Sequential redesign of a nanobody against a phage lysozyme: effects of individual and combined mutations on the predicted interface

The target is a lysozyme from an unclassified member of the Caudoviricetes, the tailed bacteriophages; the sequence used may be a single domain of it. Lysozymes cleave the peptidoglycan of bacterial cell walls. The binder is a nanobody of 113 residues, and both chains are numbered sequentially as shown.

Target sequence: MALLRLAKTESFDGRAVYVKTNPIAYNDAKHGVAKIVMPHTHALDAPKADAGKVYGLELNSEVEIQGRVGRFLKIKELQKGKQVYVTGNRAYIVL

Starting binder sequence: QVQLVESGGGLVQPGRSLRLSCAASGYDISRNIVAWYRQAPGKQRELVASITSDGKTYYADSVKGRFTISRDNGKNTVYLQMNSLKPEDTAVYYCNVPDGDYWGQGTQVTVSS

Predicted structure:
């Protein structure tokens, strides 16, 4: 399914009409090298939206992914022996 | 139900300024990241600037020092002040809330002599 319906700059009846509808797209892959595509992205201490932030992930940097828990990705490198996570939302990160 | 509405675009000469607004309804953007993107004809959409709920900002290298993103949470609105405009800034500018993947309809900015 198309995940993005871009706004049309051309009007239907002489007026500009823009419609953008996107379902939130999540990465399906469970492994691979992912690229950070949104600033303000963080490695998290749990696979949930309100998890604690462990460290920042720089825009355009790459992070290796070694699993998925729901809508969150497991980062390969552990932090002090603990699993860290990142959002699987493709607005932030793309495998 | 959620609407993001961009305004403030127009035709301006190089070196001039414009201020874009992104007003949200049906959604409280004060607790969310808001981003401005732009897309010129035949080009890929690019991230221009973003601002977090606590005011941290990001700017693309091509606009750093010329553009300023800010928010007015009382008006549920985010702004993009664009100074020293260049022809290469010509594009449709969109505001976006990444966490909900909400997009506005866009506002055209044209910089031309």
């Amino acid at each position: 399914m198309a995940l993005l319906r871009l706004a049309k700059t051309e009007s239907f009846d002489g007026r500009a009409v823009y419609v953008k509808t996107n379902p939130i797209a999540y990465n399906d892959a469970k492994h691979g090298v992912a690229k950070i595509v949104m600033p303000h992205t963080h490695a998290l201490d749990a696979p949930k939206a309100d998890a604690g932030k462990v460290y920042g992930l720089e825009l355009n940097s790459e992070v290796e992914i070694q699993g998925r828990v729901g809508r969150f990705l497991k980062i390969k490198e552990l932090q002090k022996g603990k699993q860290v996570y990142v959002t699987g939302n493709r607005a932030y990160i793309v495998l | 139900q959620v609407q993001l509405v961009e305004s403030g675009g127009g035709l301006v000469q190089p070196g001039r300024s414009l201020r874009l607004s992104c007003a949200a309804s049906g959604y409280d953007i004060s607790r969310n990241i808001v981003a401005w993107y732009r897309q010129a004809p035949g080009k890929q959409r690019e991230l221009v600037a973003s601002i977090t709920s606590d005011g941290k900002t990001y700017y693309a290298d091509s606009v750093k020092g010329r553009f300023t993103i800010s928010r007015d949470n009382g008006k549920n609105t985010v702004y993009l002040q664009m100074n020293s405009l260049k022809p290469e800034d010509t594009a449709v500018y969109y505001c976006n809330v990444p966490d909900g993947d909400y997009w506005g309809q866009g506002t055209q900015v044209t910089v031309s002599s």

In the starting model, the nanobody sat on a mostly loop-built surface of the target centred on M38, P39, H40 and Y92. Binder I33 (CDR1) lay against H40 and Y92. In CDR2, S50 hydrogen-bonded to H40, T52 rested on H40, and Y58 covered P39 and L59. In CDR3, P98 met M38 and Y92, while D99 both hydrogen-bonded to Y92 and packed against it. Framework residue L47 added contact with P39, and W103 stacked over K20, whose positive charge also lay close to that of binder R45. All structures and outcomes described here were computed; none has been tested by experiment. In each round, mutations were made to the current lead, which was replaced only when a variant was predicted to be better.

Round 1 tested S50K in CDR2. S50 was a small polar residue hydrogen-bonded to target H40. The binder with S50K was predicted to underperform the current lead by a wide margin, and the lead was kept. The position of K50 could not be modelled reliably. Lysine can also hydrogen-bond, so its greater length and positive charge were the likelier problem.

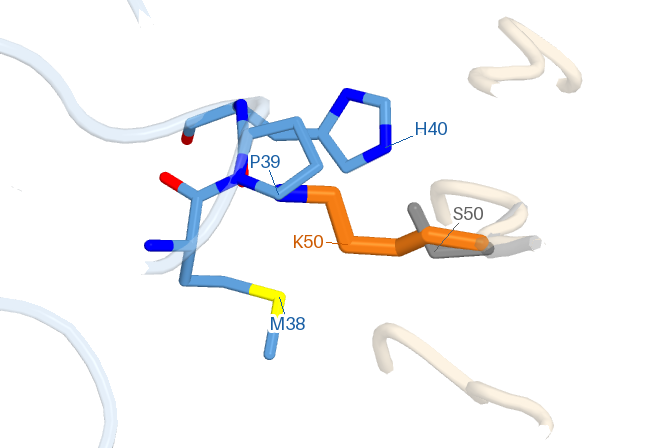
Close-up of S50K laid onto the earlier design's pose, with the old side chain gray, the new one orange and target residues M38, P39 and H40 blue. Only one of the repeated predictions is pictured each time, with dashes for its possible hydrogen bonds; the description keeps to bonds found in a majority of the models.

Round 2 tested D99M in CDR3, where D99 hydrogen-bonded to and packed against target Y92. Adding D99M to the binder was expected to make binding weaker, so the lead did not change. No dependable placement was obtained for M99. A plausible reason is that the methionine side chain cannot replace the aspartate's hydrogen bond.

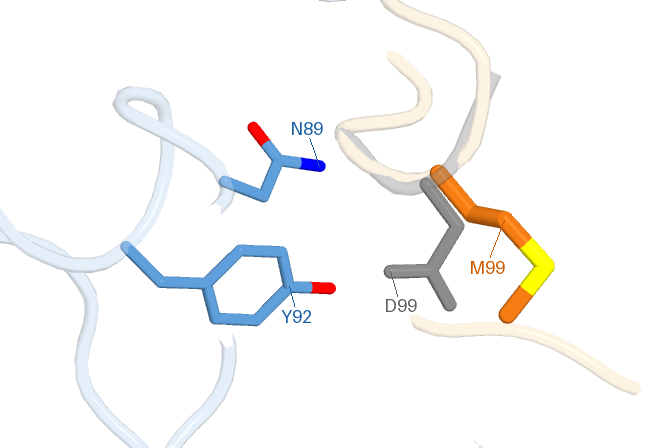
Close-up of D99M laid onto the earlier design's pose, with target residues N89 and Y92.

Round 3 returned to the H40 contact with S50I. The likely effect of S50I was that binding would get weaker, and S50 was retained. The model gave no trustworthy contacts for I50. Isoleucine is bulkier than serine and its side chain cannot hydrogen-bond, which probably left H40 without its polar partner.

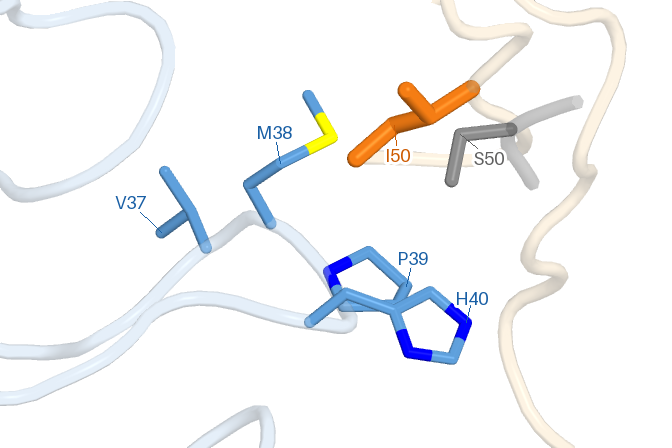
Close-up of S50I, with target residues V37, M38, P39 and H40.

Round 4 tested R31Y in CDR1, at a position with no lasting contact to the target. Owing to R31Y, the complex was predicted to weaken, and the lead stood. The placement of Y31 was uncertain, and the contacts do not explain the loss.

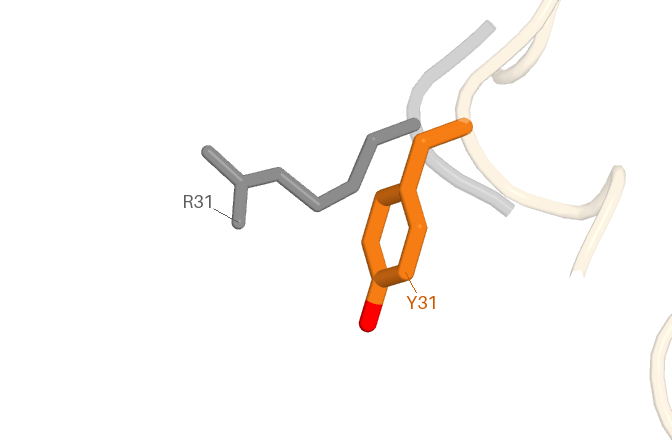
Close-up of R31Y, where no target residue is close enough to be drawn.

Round 5 tested K56S in CDR2. K56 only grazed target H40. The binder with K56S was predicted to match the current lead, which was therefore not replaced. S56 also made only glancing contact with H40, although the pose shifted. The lysine had probably been contributing little.

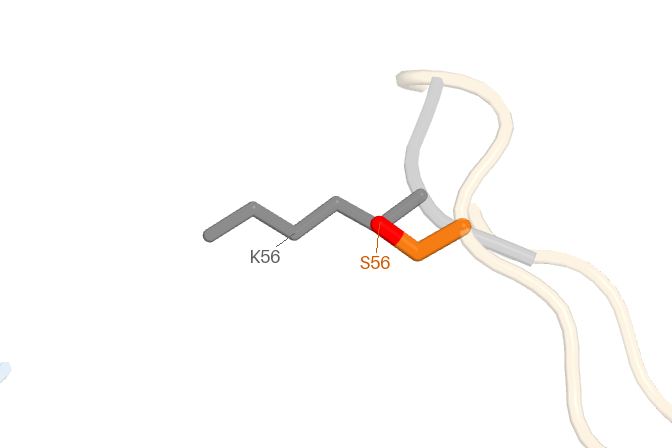
Close-up of K56S, where no target residue is close enough to be drawn.

Round 6 tested Y58F, also in CDR2, where Y58 packed against target P39 and L59. Adding Y58F to the binder was expected to make binding no different, and the lead kept its tyrosine. F58 covered the same two residues in a slightly altered pose. The aromatic ring therefore seemed to matter more here than the hydroxyl group.

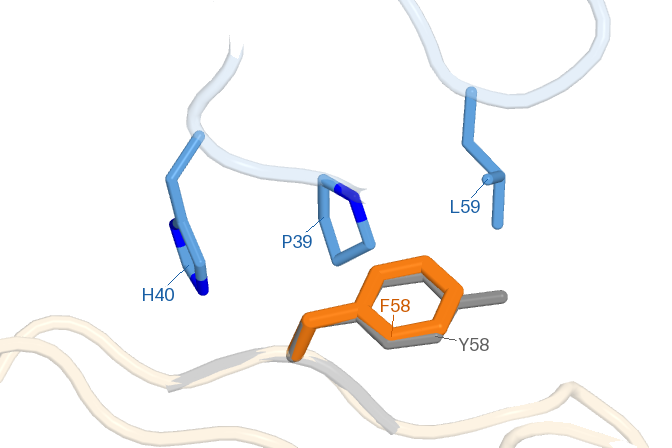
Close-up of Y58F with the old binder laid onto the new pose, showing target residues P39, H40 and L59.

Round 7 tested K56E, reversing the charge of the residue that grazed H40. The likely effect of K56E was that binding would get stronger, and the variant became the current lead. E56 now packed on H40. The pose also shifted, bringing new hydrogen bonds from D99 to N89, from the backbone of G100 to N22, and from the Y102 side chain to the backbone of N22. An acidic side chain may suit a histidine, which can carry positive charge, better than lysine does.

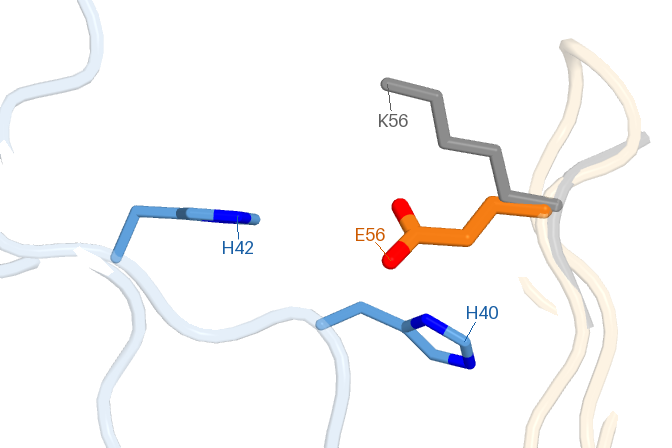
Close-up of K56E with the old binder laid onto the new pose, showing target residues H40 and H42.

Round 8 combined I33L+T52S+E56S. In the lead, I33 packed on H40 and Y92, while T52 and E56 both packed on H40. Owing to I33L+T52S+E56S, the complex was predicted to weaken greatly, and all three mutations were dropped. L33 met M38 and H40 but no longer Y92, S52 stayed on H40, and S56 only brushed it. The pose moved, and the contacts of G100 and Y102 with N22 disappeared. The loss of contact at H40 and N22 may have contributed, but the round cannot assign the damage to any one mutation.

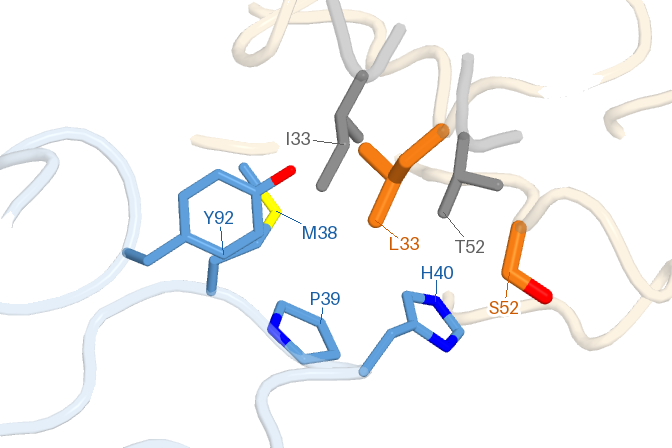
Close-up of I33L and T52S, with target residues M38, P39, H40 and Y92.

Round 9 tested D101N in CDR3, where D101 made only marginal contact with target N22. The binder with D101N was predicted to outbind the current lead, and it was carried forward. N101 packed on N22 and I24, and its side chain hydrogen-bonded to the backbone of P23. The shifted pose gave up the hydrogen bonds of D99, G100 and Y102 gained in round 7. A neutral amide, polar but without aspartate's full charge, seemed better suited to this loop.

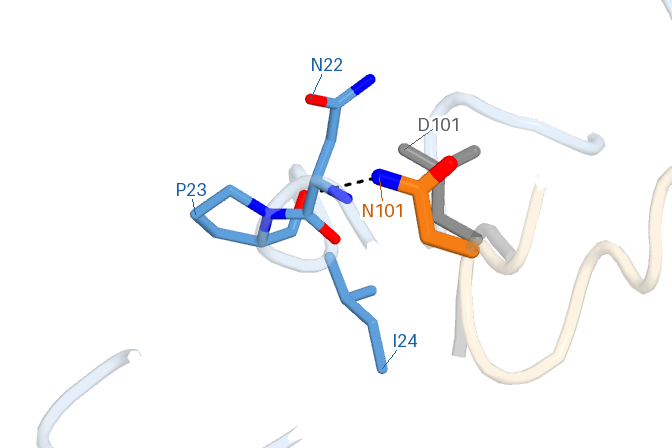
Close-up of D101N with the old binder laid onto the new pose, showing target residues N22, P23 and I24.

Round 10 tested N101L, replacing the asparagine that packed on N22 and I24 and bonded to the P23 backbone. Adding N101L to the binder was expected to make binding far weaker, so N101 stayed. L101 packed on P23 and I24, and W103 gained contact with N22 as the pose shifted. These contacts evidently did not compensate, probably because leucine's side chain cannot form the lost hydrogen bond.

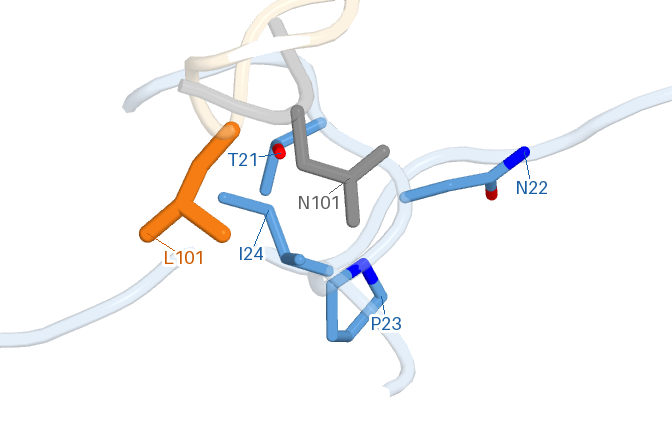
Close-up of N101L with the old binder laid onto the new pose, showing target residues T21, N22, P23 and I24.

Round 11 tested G100E in CDR3. G100 lay at the edge of the interface, just reaching target N22 and I24. The likely effect of G100E was that binding would get stronger, and E100 entered the current lead. Yet E100 made the same marginal contacts as the glycine, and the only gain was framework residue Q3 packing on V19. These contacts offer no clear explanation for the improvement.

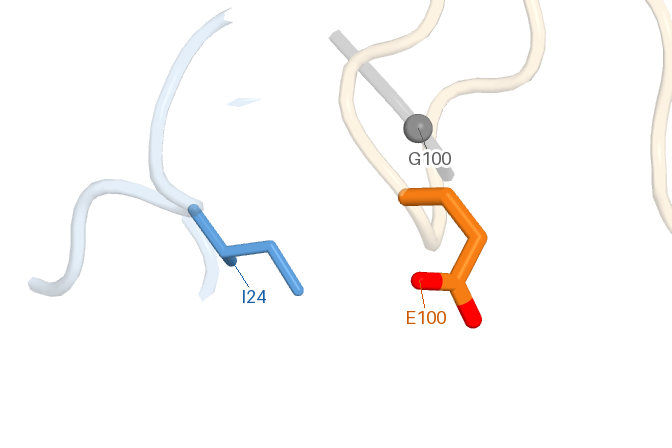
Close-up of G100E, with target residue I24.

Round 12 combined S50T+D99G+N101S. S50 hydrogen-bonded to H40, D99 bonded to and packed on Y92, and N101 packed on N22 while bonding to the P23 backbone. Owing to S50T+D99G+N101S, the complex was predicted to weaken greatly, and the lead was unchanged. T50 kept the bond to H40. S101 stayed on N22, but its side chain now bonded to the N22 backbone instead of that of P23. G99 only skimmed I24, N89 and A91. Losing the Y92 contact is a plausible cause, though the mutations were not separated.

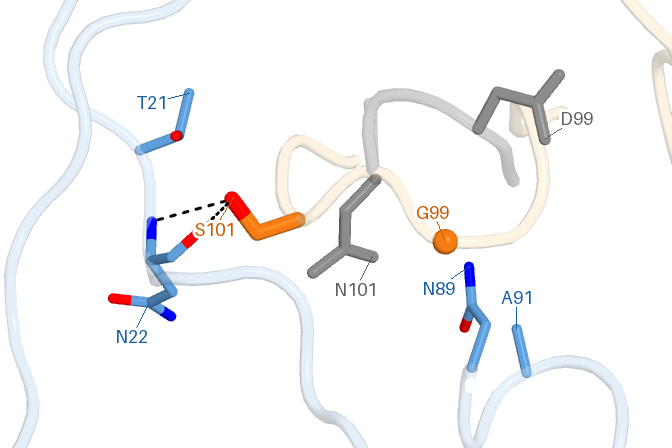
Close-up of N101S and D99G with the old binder laid onto the new pose, showing target residues T21, N22, N89 and A91.

Round 13 combined E56S+Y58I+D99I. These replaced the glutamate on H40, the tyrosine on P39 and L59, and the aspartate on Y92. The binder with E56S+Y58I+D99I was predicted to underperform the current lead by a wide margin, and none of the three was kept. No new side chain could be placed with confidence. The set removed two polar groups and an aromatic ring, any of which might have mattered.

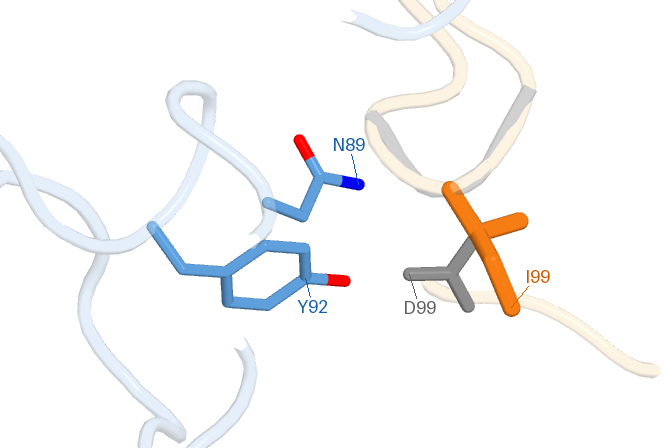
Close-up of D99I laid onto the earlier design's pose, with target residues N89 and Y92.

Round 14 tested N101F at the position that packed on N22 and bonded to the P23 backbone. Adding N101F to the binder was expected to make binding weaker, and N101 was again retained. In a shifted pose, F101 packed on A25 and N89 instead. As with leucine, the new side chain offered hydrophobic contact but could not hydrogen-bond, a likely reason for the loss.

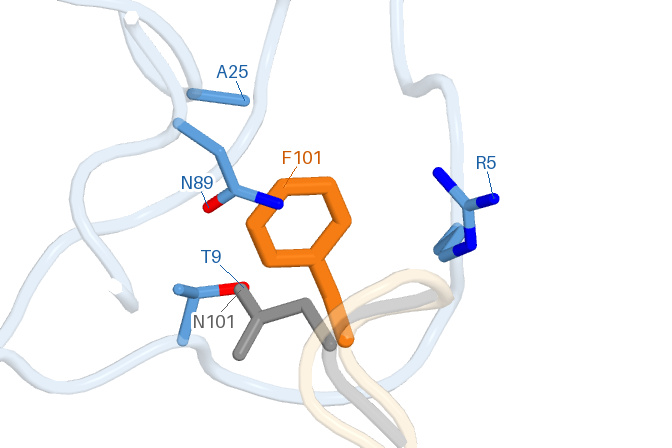
Close-up of N101F with the old binder laid onto the new pose, showing target residues R5, T9, A25 and N89.

Round 15 combined T52S+D54E+D99W. T52 packed on H40, D54 had no lasting contact, and D99 bonded to and packed on Y92. The likely effect of T52S+D54E+D99W was that binding would get stronger, and the triple variant became the current lead. S52 stayed on H40, and E54 formed a salt bridge with target K53. W99 packed on A49, T87 and Y92, while its backbone hydrogen-bonded to N89 and Y92. I33 also reached M38, whereas Q3 lost V19. The broad aromatic surface of tryptophan may have made up for the lost aspartate, but the gain belongs to the set as a whole.

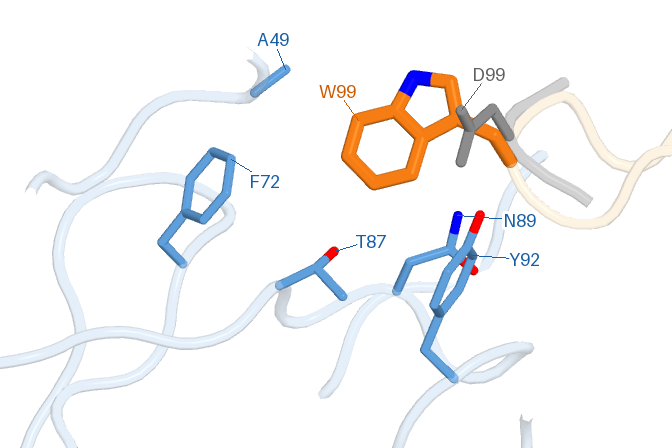
Close-up of D99W, with target residues A49, F72, T87, N89 and Y92.

Round 16 tested P98N in CDR3, where P98 packed on target M38 and Y92. Owing to P98N, the complex was predicted to weaken greatly, and the proline was kept. N98 had no reliably modelled position. Asparagine is more polar than proline and probably less suited to this hydrophobic contact.

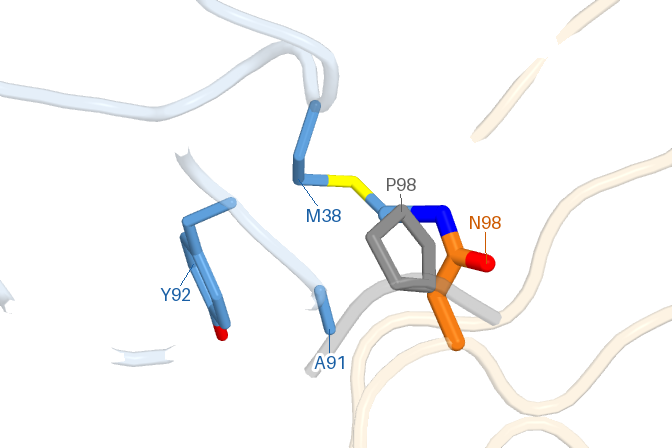
Close-up of P98N, with target residues M38, A91 and Y92.

Round 17 tested Y102D in CDR3. Y102 had no lasting target contact in the current lead. The binder with Y102D was predicted to underperform that lead by a wide margin, so Y102 remained. The placement of D102 was unreliable, and the contacts do not show why the change was so costly.

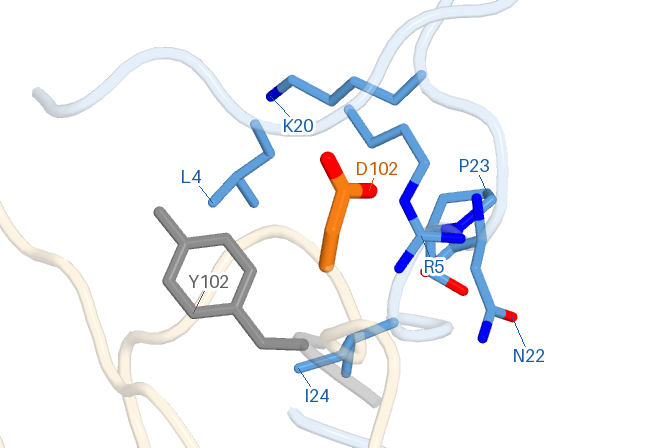
Close-up of Y102D, with target residues L4, R5, K20, N22, P23 and I24.

The best design overall was the lead from round 15, carrying K56E, D101N, G100E, T52S, D54E and D99W. It was predicted to bind far more strongly than the starting nanobody, with a confidently modelled interface.

Final binder sequence: QVQLVESGGGLVQPGRSLRLSCAASGYDISRNIVAWYRQAPGKQRELVASISSEGETYYADSVKGRFTISRDNGKNTVYLQMNSLKPEDTAVYYCNVPWENYWGQGTQVTVSS

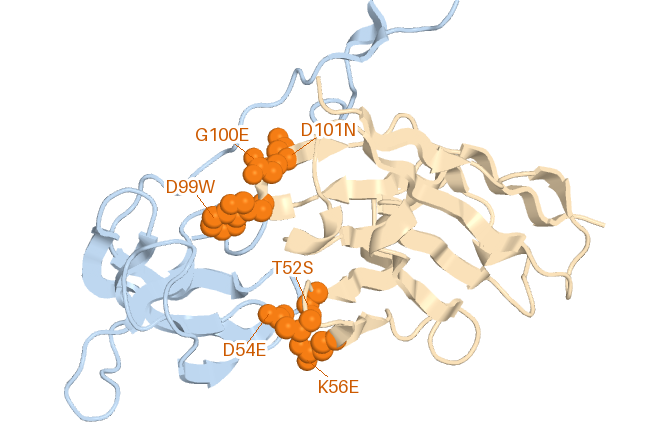
The whole final complex, with the target pale blue, the binder pale orange and the side chains that differ from the start shown as orange spheres.

Taken together, the predictions favor a binder that surrounds H40 with small or acidic side chains. At position 50, serine bonded to H40, and both lysine and isoleucine were unfavorable; threonine kept the bond but was tested only within a losing set. At position 56, glutamate was preferred to lysine, while serine merely equalled lysine. Position 58 needs an aromatic ring over P39 and L59, and tyrosine and phenylalanine served equally well.

Around Y92, the predictions favor proline at 98 and a side chain at 99 that engages Y92 firmly. Tryptophan did this in the best design, though it arrived with T52S and D54E, so its own share, like that of the E54 salt bridge with K53, is unknown. Methionine at 99 was unfavorable alone, and glycine and isoleucine appeared only in losing sets. Isoleucine at 33 supports the same region; leucine there was never tested alone.

Beside N22 and P23, position 101 favors asparagine, which combines packing with a hydrogen bond to the backbone. Aspartate was less favorable, and leucine and phenylalanine failed despite making new contacts, so hydrophobic bulk is best avoided there. Glutamate at 100 helped for reasons the contacts do not reveal. R31 and Y102 are also best left alone: replacing either was predicted to be harmful, even though neither held a lasting contact when it was changed.